# A Minibinder Interface on a DUF1877 Family Protein

The target is a DUF1877 family protein from Dermacoccus, or possibly one domain of it. Its site spans helices, strands and loops, with many acidic side chains among patches of hydrophobic surface.

Target sequence: MIWTAYRMDDTEAQRLVTDLTSTGDAPLQALETLEKFDDERMLDVDKAWHALERLYKQAHAPSPISEGRVPDSEDVVVGHVTPARVTAIAAAMGRITPSILRKGYDAKRFTRDEIYPGIWDEDDVLDVYVMPYDAELREFYAKAAEADEAVIWQLN

Starting minibinder, 66 residues: MSPLQQEIWEGHKERRAKERAKFAARLRARAKKAGLSYEEYMAKKPKYEIYFTAGDEEFKEKLERR

In silico complex, binder last:
């Protein structure tokens, strides 16, 4: 499962989330829109989402990964983060240094707790894989907050 | 797959190829910092490529069910 996010005006975000969680042709049309989305307003963090979710929860921050999850959707894992919540998340991320975030990492604990995708026995995985995506995630939320945008995210 | 599903799948593959290239560039930079050739560095960490290639089939399977 790959985590992607898209920053946009909240009116467009609401329409896309509605379409993604609808029936008929609307979900596929929304998916096409998202796969063609402007690279400057899009983020892909691959499989790092579960580790980042765990690290931010351990740091006592609202989750930049799971905030706004749309409930009761068996076929679709999506979320909608309003501009106000985007601003709150970006501010919280700004108060958490990468050093503080790293202190929450423990390879044996991540393996025991079955953090996806179960790669925590790899040397340097934190520095080579997780923390570079954290840097991109922080920048993405900061830009969205600065522009007063919403965020849609999905797991595919 | 329908024509729309095929278009979504092609877009997905193209995006993922860009992400794989970004990750490879990151690994090359780390190999250089460690004083190793890229081949020497990748010999130590062969699983990283698997991380980026795994999951495309899962996306395709989900897409086919839609």
């Amino acid at each position: 499962m790959i985590w992607t996010a898209y920053r946009m005006d909240d009116t467009e975000a609401q329409r896309l989330v509605t379409d993604l969680t609808s029936t008929g042709d609307a979900p596929l049309q929304a998916l096409e829109t998202l796969e063609k989305f402007d690279d400057e307003r899009m983020l892909d963090v691959d499989k790092a989402w579960h580790a980042l979710e765990r690290l931010y929860k351990q740091a006592h921050a609202p989750s930049p990964i799971s905030e706004g999850r749309v409930p009761d959707s068996e076929d679709v894992v999506v979320g909608h983060v309003t501009p106000a919540r985007v601003t709150a998340i970006a501010a919280a991320m700004g108060r958490i240094t990468p050093s503080i975030l790293r202190k929450g990492y423990d390879a044996k604990r991540f393996t025991r707790d079955e953090i996806y995708p179960g790669i925590w026995d790899e040397d340097d995985v934190l520095d080579v894989y997780v923390m570079p995506y954290d840097a991109e995630l922080r920048e993405f939320y900061a830009k969205a907050a600065e522009a007063d945008e919403a965020v849609i995210w999905q797991l595919n | 797959m329908s024509p729309l599903q095929q278009e979504i799948w092609e877009g997905h593959k193209e995006r993922r190829a860009k992400e794989r290239a970004k990750f490879a560039a990151r690994l090359r930079a780390r190999a250089k910092k460690a004083g190793l050739s890229y081949e020497e560095y990748m010999a130590k960490k062969p699983k990283y490529e698997i991380y980026f290639t795994a999951g495309d089939e899962e996306f395709k399977e989900k897409l086919e069910r839609r």

The binder's long first helix runs from target L28, past D44 and D46, to V128, while its third helix meets the target loop around E122. Every structure here is modelled, and every effect on binding is a computed judgment of that interface, not a measurement. Each variant is compared with the parent sequence, meaning the best design so far, and its replacements carry forward only where stated.

## The long helix and the acidic loop

The first variant, H12→S, removes a helix 1 histidine that makes a backbone hydrogen bond with target E35. Predicted binding falls far below that of the parent sequence. No reliable complex emerges, and the old contact does not explain why, since serine has the same backbone.

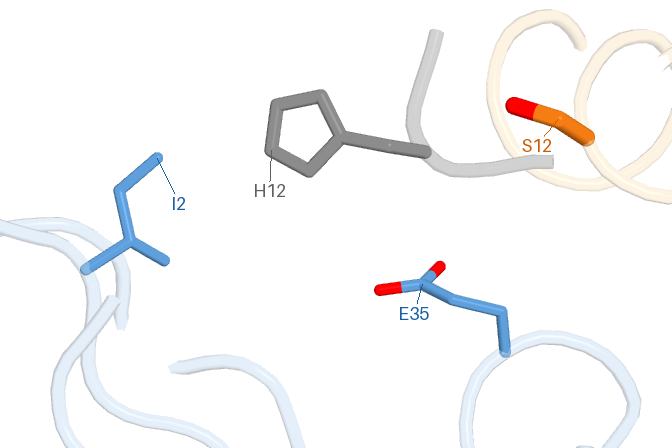
H12→S is laid onto the parent's pose, with the old side chain gray, the new one orange and target I2 and E35 blue. In every panel, a dashed line is a polar contact in that particular model; a bond that most other predictions lack is treated as absent in the text.

R26→K/L27→K lies farther along the helix. R26 hydrogen-bonds to the backbone of target V128, rests against P132 and pairs with E136, while binder L27 only grazes V128. Modelled association is disfavored relative to the parent sequence. Both lysines make only glancing contact. Lysine probably cannot reproduce the reach and bonding of arginine's guanidinium group, although either replacement could be responsible.

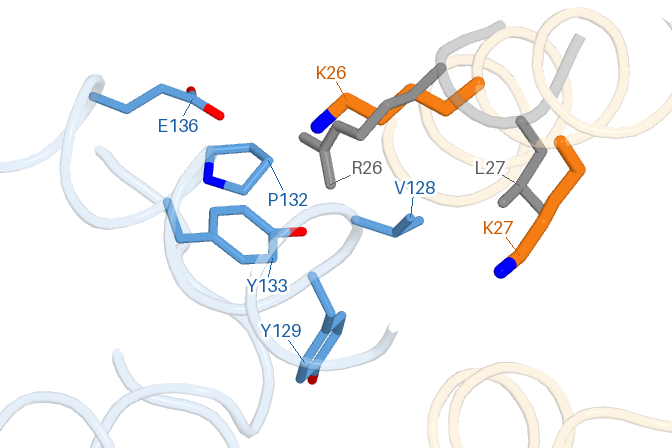
R26→K/L27→K is shown with target V128, P132 and E136.

L36→G/Y48→L alters a loop leucine with no lasting target contact and a helix 3 tyrosine that touches target V128 and hydrogen-bonds to the D123 backbone. The computed call is strongly unfavorable. The binder's placement becomes uncertain. Glycine may loosen the loop, and leucine lacks tyrosine's hydroxyl, but this pair cannot separate the effects.

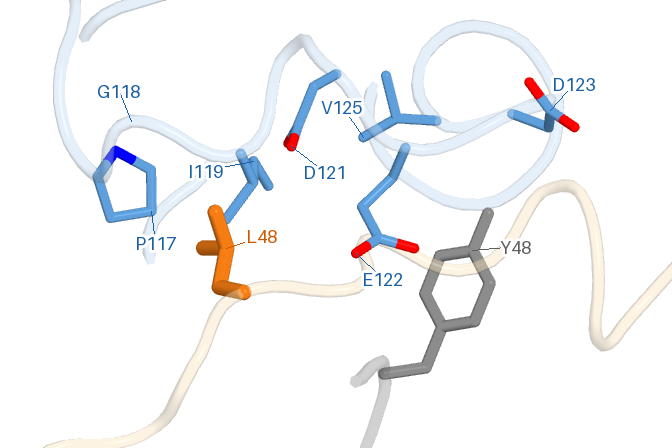
Y48→L is laid onto the parent's pose near target I119, E122, D123 and V125.

H12→Y puts a larger ring in place of the histidine beside target E35. Scoring of the model places it above the parent sequence, and Y12 is carried forward. The backbone hydrogen bond persists, so local contacts do not explain the gain. Elsewhere, binder L27 settles against target V128 and binder Y41 bonds to target D124, while binder R26 loses its salt bridge.

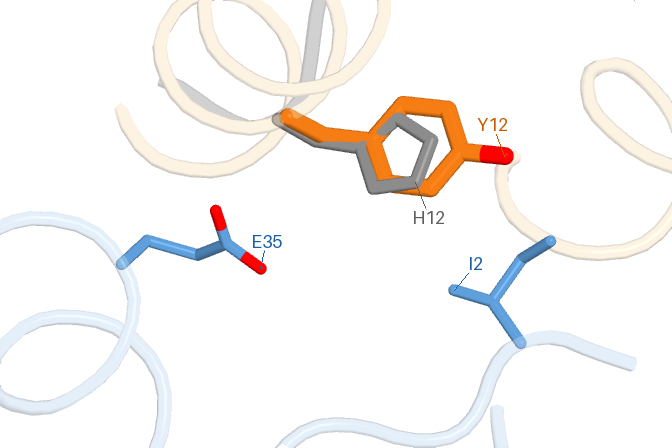
H12→Y is shown with target I2 and E35.

Y12→K exchanges that tyrosine, with its backbone bond to target E35, for a flexible cation. Predicted association is strongly disfavored, and no dependable binding arrangement is found despite the nearby acid. Taken together, histidine, serine, tyrosine and lysine suggest that this position prefers an aromatic ring.

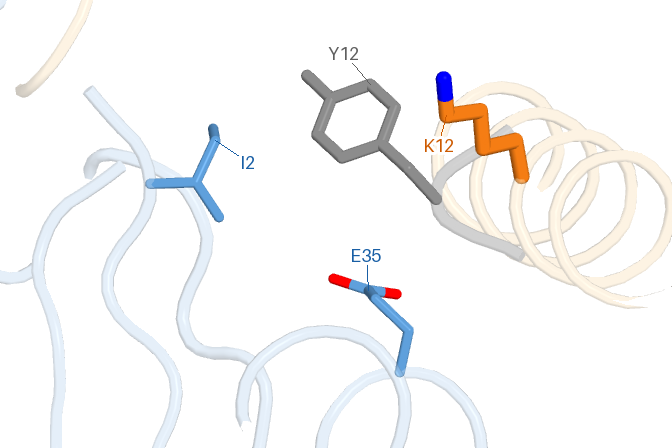
Y12→K is laid onto the parent's pose beside target I2 and E35.

E19→Q neutralizes a helix 1 glutamate that hydrogen-bonds to target Y133 but lies near the like charges of D44 and E136. The computed effect on binding is neutral. Glutamine keeps the Y133 bond and adds bonds to the side chain and backbone of D44. The contacts do not reveal why this apparently better match brings no advantage.

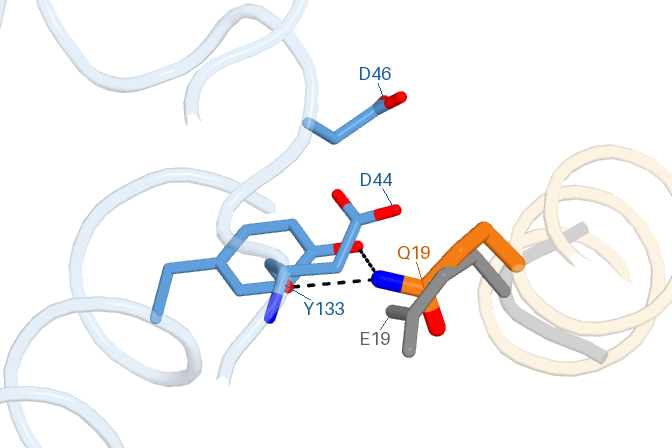
E19→Q is shown with target D44, D46 and Y133.

L27→V shortens the helix 1 leucine that now rests on target V128. The prediction places it level with the parent sequence. Valine only brushes V128, suggesting that close packing from this position contributes little.

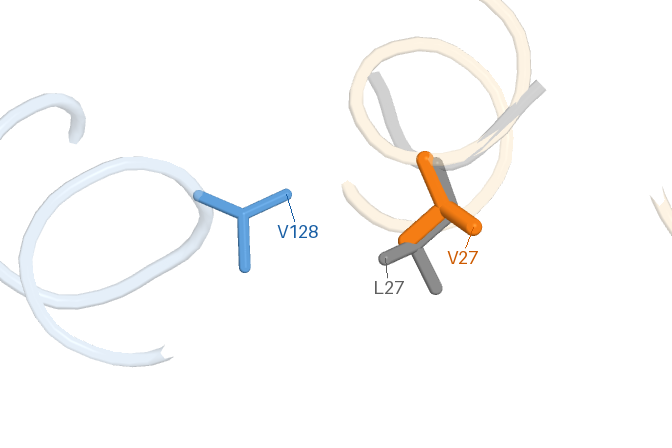
L27→V is shown with target V128.

## The hydrophobic patch and the loop-facing tyrosines

I8→F/L63→N changes two residues facing target L28 and L31. I8, in helix 1, packs against both and against E32, whereas L63, in helix 4, scarcely reaches them. Modelled association is strongly disfavored, with no trustworthy placement of the binder. Phenylalanine may crowd the patch, or asparagine may disturb hydrophobic packing in the binder.

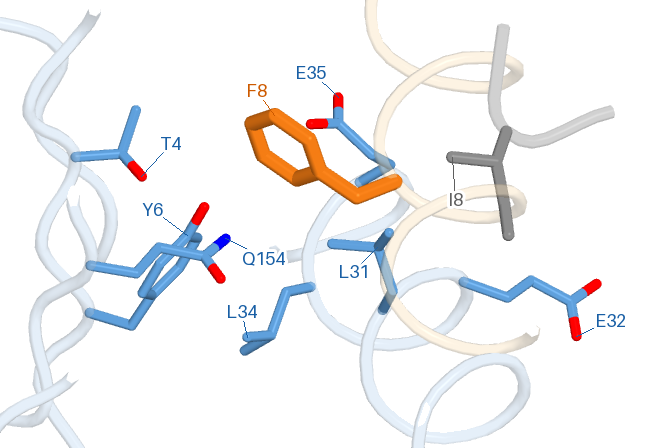
I8→F is laid onto the parent's pose near target L31, E32, L34 and E35.

L4→Y/Y41→H replaces a helix 1 leucine lying against target L28, Q29 and E32, along with the helix 2 tyrosine bonded to target D124. The computed call is strongly unfavorable. The binder shifts, leaving its Y4 touching only target L28 and its H41 without a regular partner. Added bulk at position 4, shorter reach at position 41, or both could be responsible.

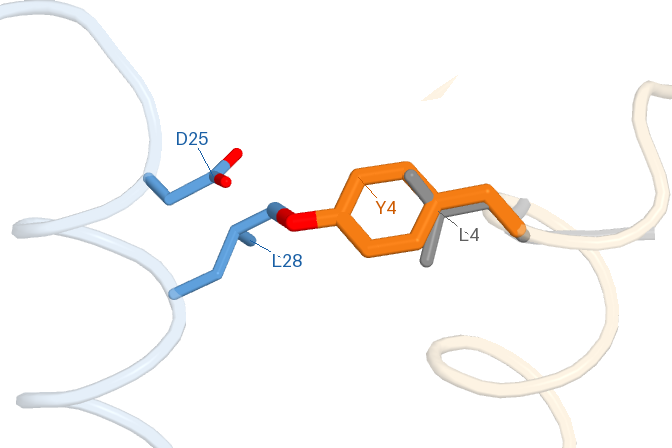
L4→Y is shown near target D25 and L28, with the parent laid onto the variant's pose.

Y48→L now appears alone. In this parent, the tyrosine packs against target E122, V125 and V128 and hydrogen-bonds to D124 and the V125 backbone. Predicted binding lies far below the parent's. The binder moves, and leucine makes no sustained target contact. Losing this tyrosine is thus costly even with binder L36 intact, probably because it supplies both packing and hydrogen bonding.

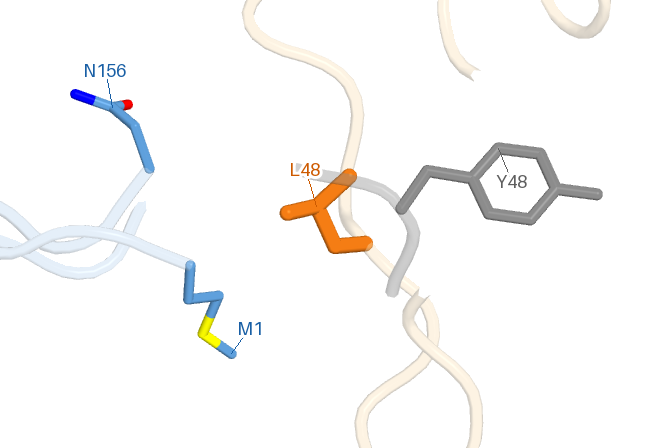
Y48→L is shown near target M1 and N156, with the parent laid onto the variant's pose.

Y48→I offers the same target surface, around E122 and V125, a β-branched side chain. Association is predicted to be strongly disfavored, and the complex cannot be modelled with confidence. Hydrophobicity alone appears insufficient here.

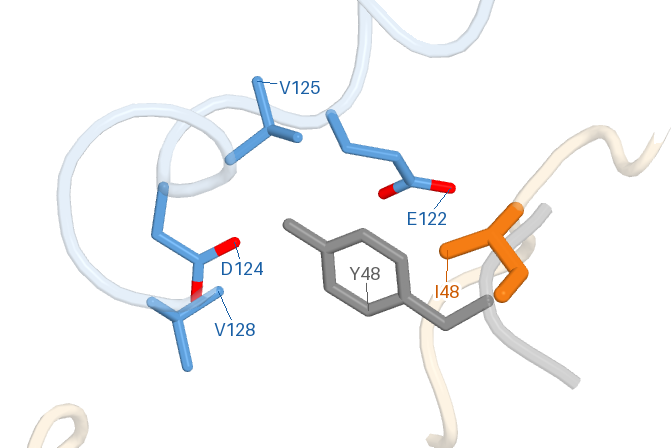
Y48→I is laid onto the parent's pose beside target E122, D124, V125 and V128.

E7→H replaces a helix 1 glutamate that forms a salt bridge with target K36 but sits close to target E32. The computed call is neutral. Histidine lies against both residues, and relief of repulsion may offset the lost ion pair.

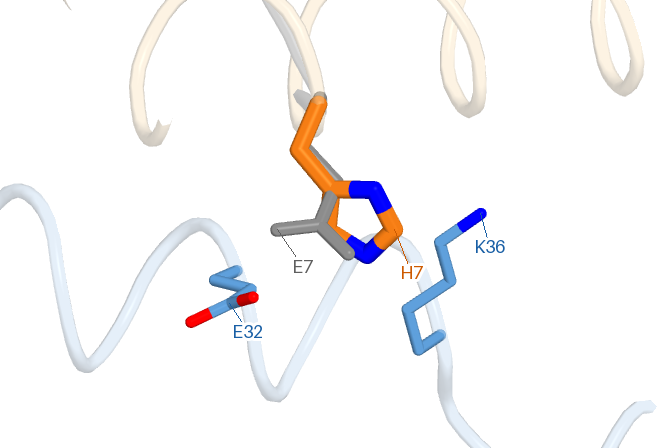
E7→H is shown with target E32 and K36.

Y41→R puts a positive charge in place of the tyrosine bonded to target D124. The prediction ranks it far below the parent sequence. Although arginine could in principle pair with aspartate, no credible complex results. Since the histidine-bearing variant also fares poorly, tyrosine's rigid, precisely placed hydroxyl may matter.

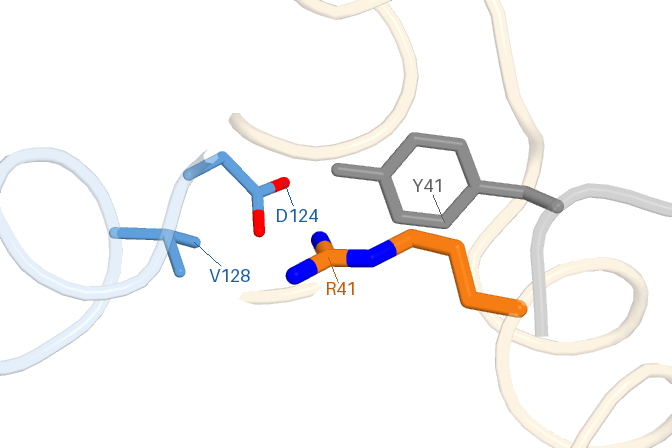
Y41→R is laid onto the parent's pose near target D124 and V128.

Y48→R makes the same exchange at the tyrosine contacting target E122, D124, V125 and V128. Modelled association is disfavored, though less severely than with leucine or isoleucine. Arginine forms a salt bridge with E122, which may partly compensate for the ring's lost packing and hydrogen bonds.

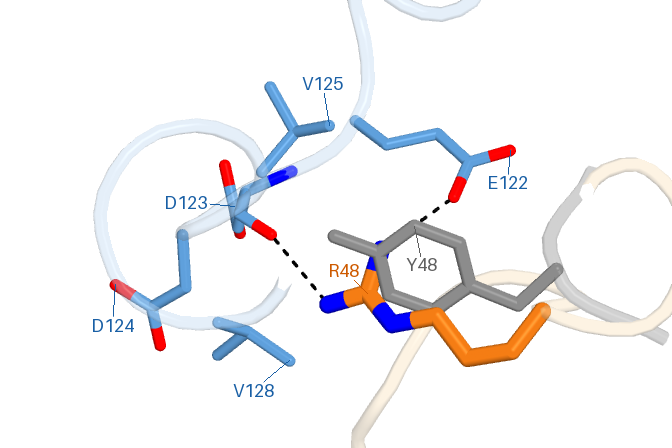
Y48→R is shown with target E122, D123, D124, V125 and V128.

## The third helix and the interface rim

A34→K/Y51→I changes a helix 1 alanine with no regular target partner and a helix 3 tyrosine. Y51 hydrogen-bonds to target D46 and Y129, makes a backbone bond with target K47, and packs against that lysine, P117, I119 and Y129. The computed call is favorable, and both replacements are carried forward. I51 retains the backbone bond and the contacts with I119 and Y129. Binder K34 just reaches target D124, and binder R30 gains a salt bridge with target D127. Compact packing and added charge near an acidic surface are both plausible causes, but neither is isolated.

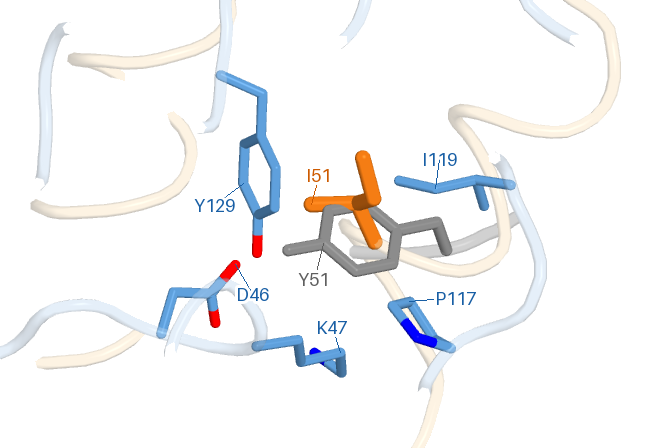
Y51→I is shown with target D46, K47, P117, I119 and Y129.

L63→Y enlarges the helix 4 leucine that skims target L28 and L31. Predicted binding drops far below that of the parent sequence, and the binder has no well-defined placement. Such light contact hardly explains the result. Both variants altering L63 fare poorly, so it may support the binder's own fold.

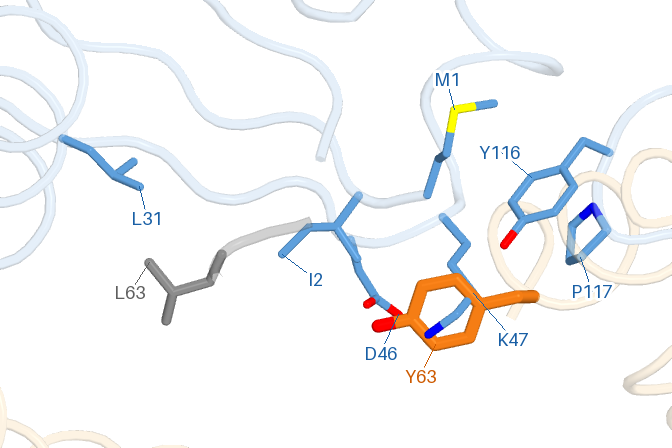
L63→Y is laid onto the parent's pose near target M1, I2, L31 and D46.

R66→Y replaces the binder's terminal arginine, which leans on target L28. Expected association is on par with the parent sequence. Tyrosine spreads over target P27, L28 and L31, but extra contact at a potentially mobile chain end may be worth little.

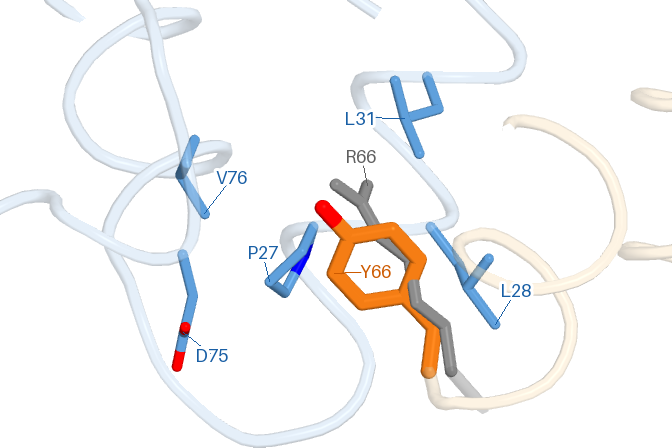
R66→Y is shown with target P27, L28, L31, D75 and V76.

K45→N alters a loop lysine that touches target E122 and forms salt bridges with D123 and D124. The computed call is favorable, and N45 joins the parent sequence. Asparagine packs against E122 and D123 and hydrogen-bonds to both the side chain and backbone of D123; binder Y41 also gains a bond to that backbone. A short amide may fit this target loop more precisely than a flexible charge.

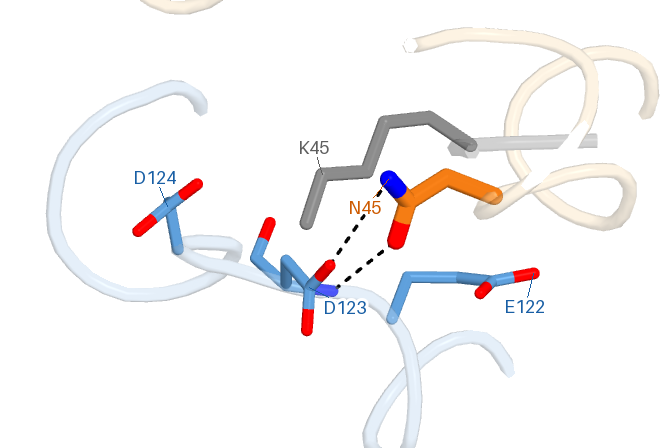
K45→N is shown with target E122, D123 and D124.

K34→Y replaces the helix 1 lysine, which in this parent forms a salt bridge with target D124. The prediction places it level with the parent sequence, so K34 stays. Tyrosine hydrogen-bonds to D124 and lies against it, apparently an even trade for the ion pair.

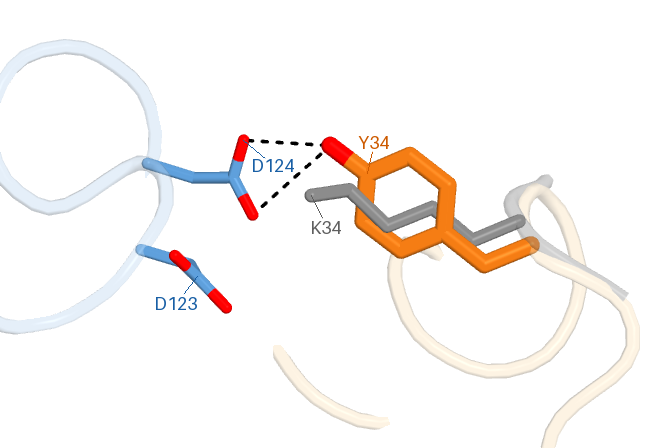
K34→Y is shown with target D123 and D124.

## The interface as a whole

The highest-ranked design carries H12→Y/A34→K/K45→N/Y51→I. Its interface is modelled with confidence, and its predicted binding is far better than that of the starting design.

Final sequence: MSPLQQEIWEGYKERRAKERAKFAARLRARAKKKGLSYEEYMAKNPKYEIIFTAGDEEFKEKLERR

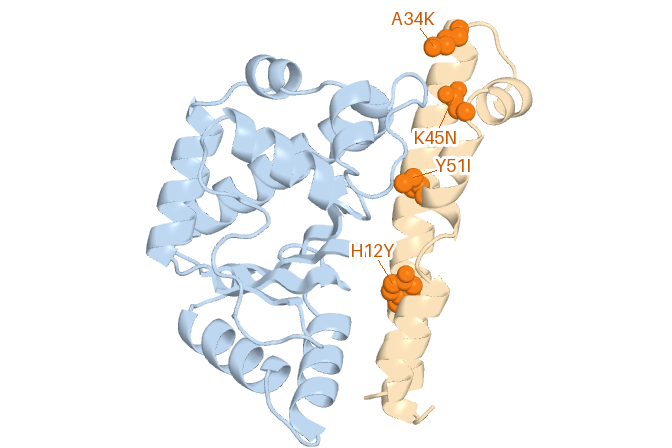
The final complex shows the target in pale blue and the binder in pale orange, with side chains that differ from the start as orange spheres.

The predictions favor a binder that grips the target's acidic loop, E122 to V125, with tyrosines at positions 41 and 48 and asparagine at 45. They also favor a ring at position 12, preferably tyrosine, although it has no steady target contact in the final model. Binder L4 and I8 cover the patch around target L28, while binder F23 and I51 meet target Y129. Binder R15, R16, K22 and R30 pair with target acids, and binder R26 bonds to the V128 backbone, though none of these is varied alone.

Positions 7, 19, 27, 34 and 66 tolerate the single replacements examined. The predictions argue against serine or lysine at 12, arginine at 41, aliphatic residues or arginine at 48, and tyrosine in place of L63. Acidic as this target is, they favor well-placed rings and hydrogen bonds over positive charge alone.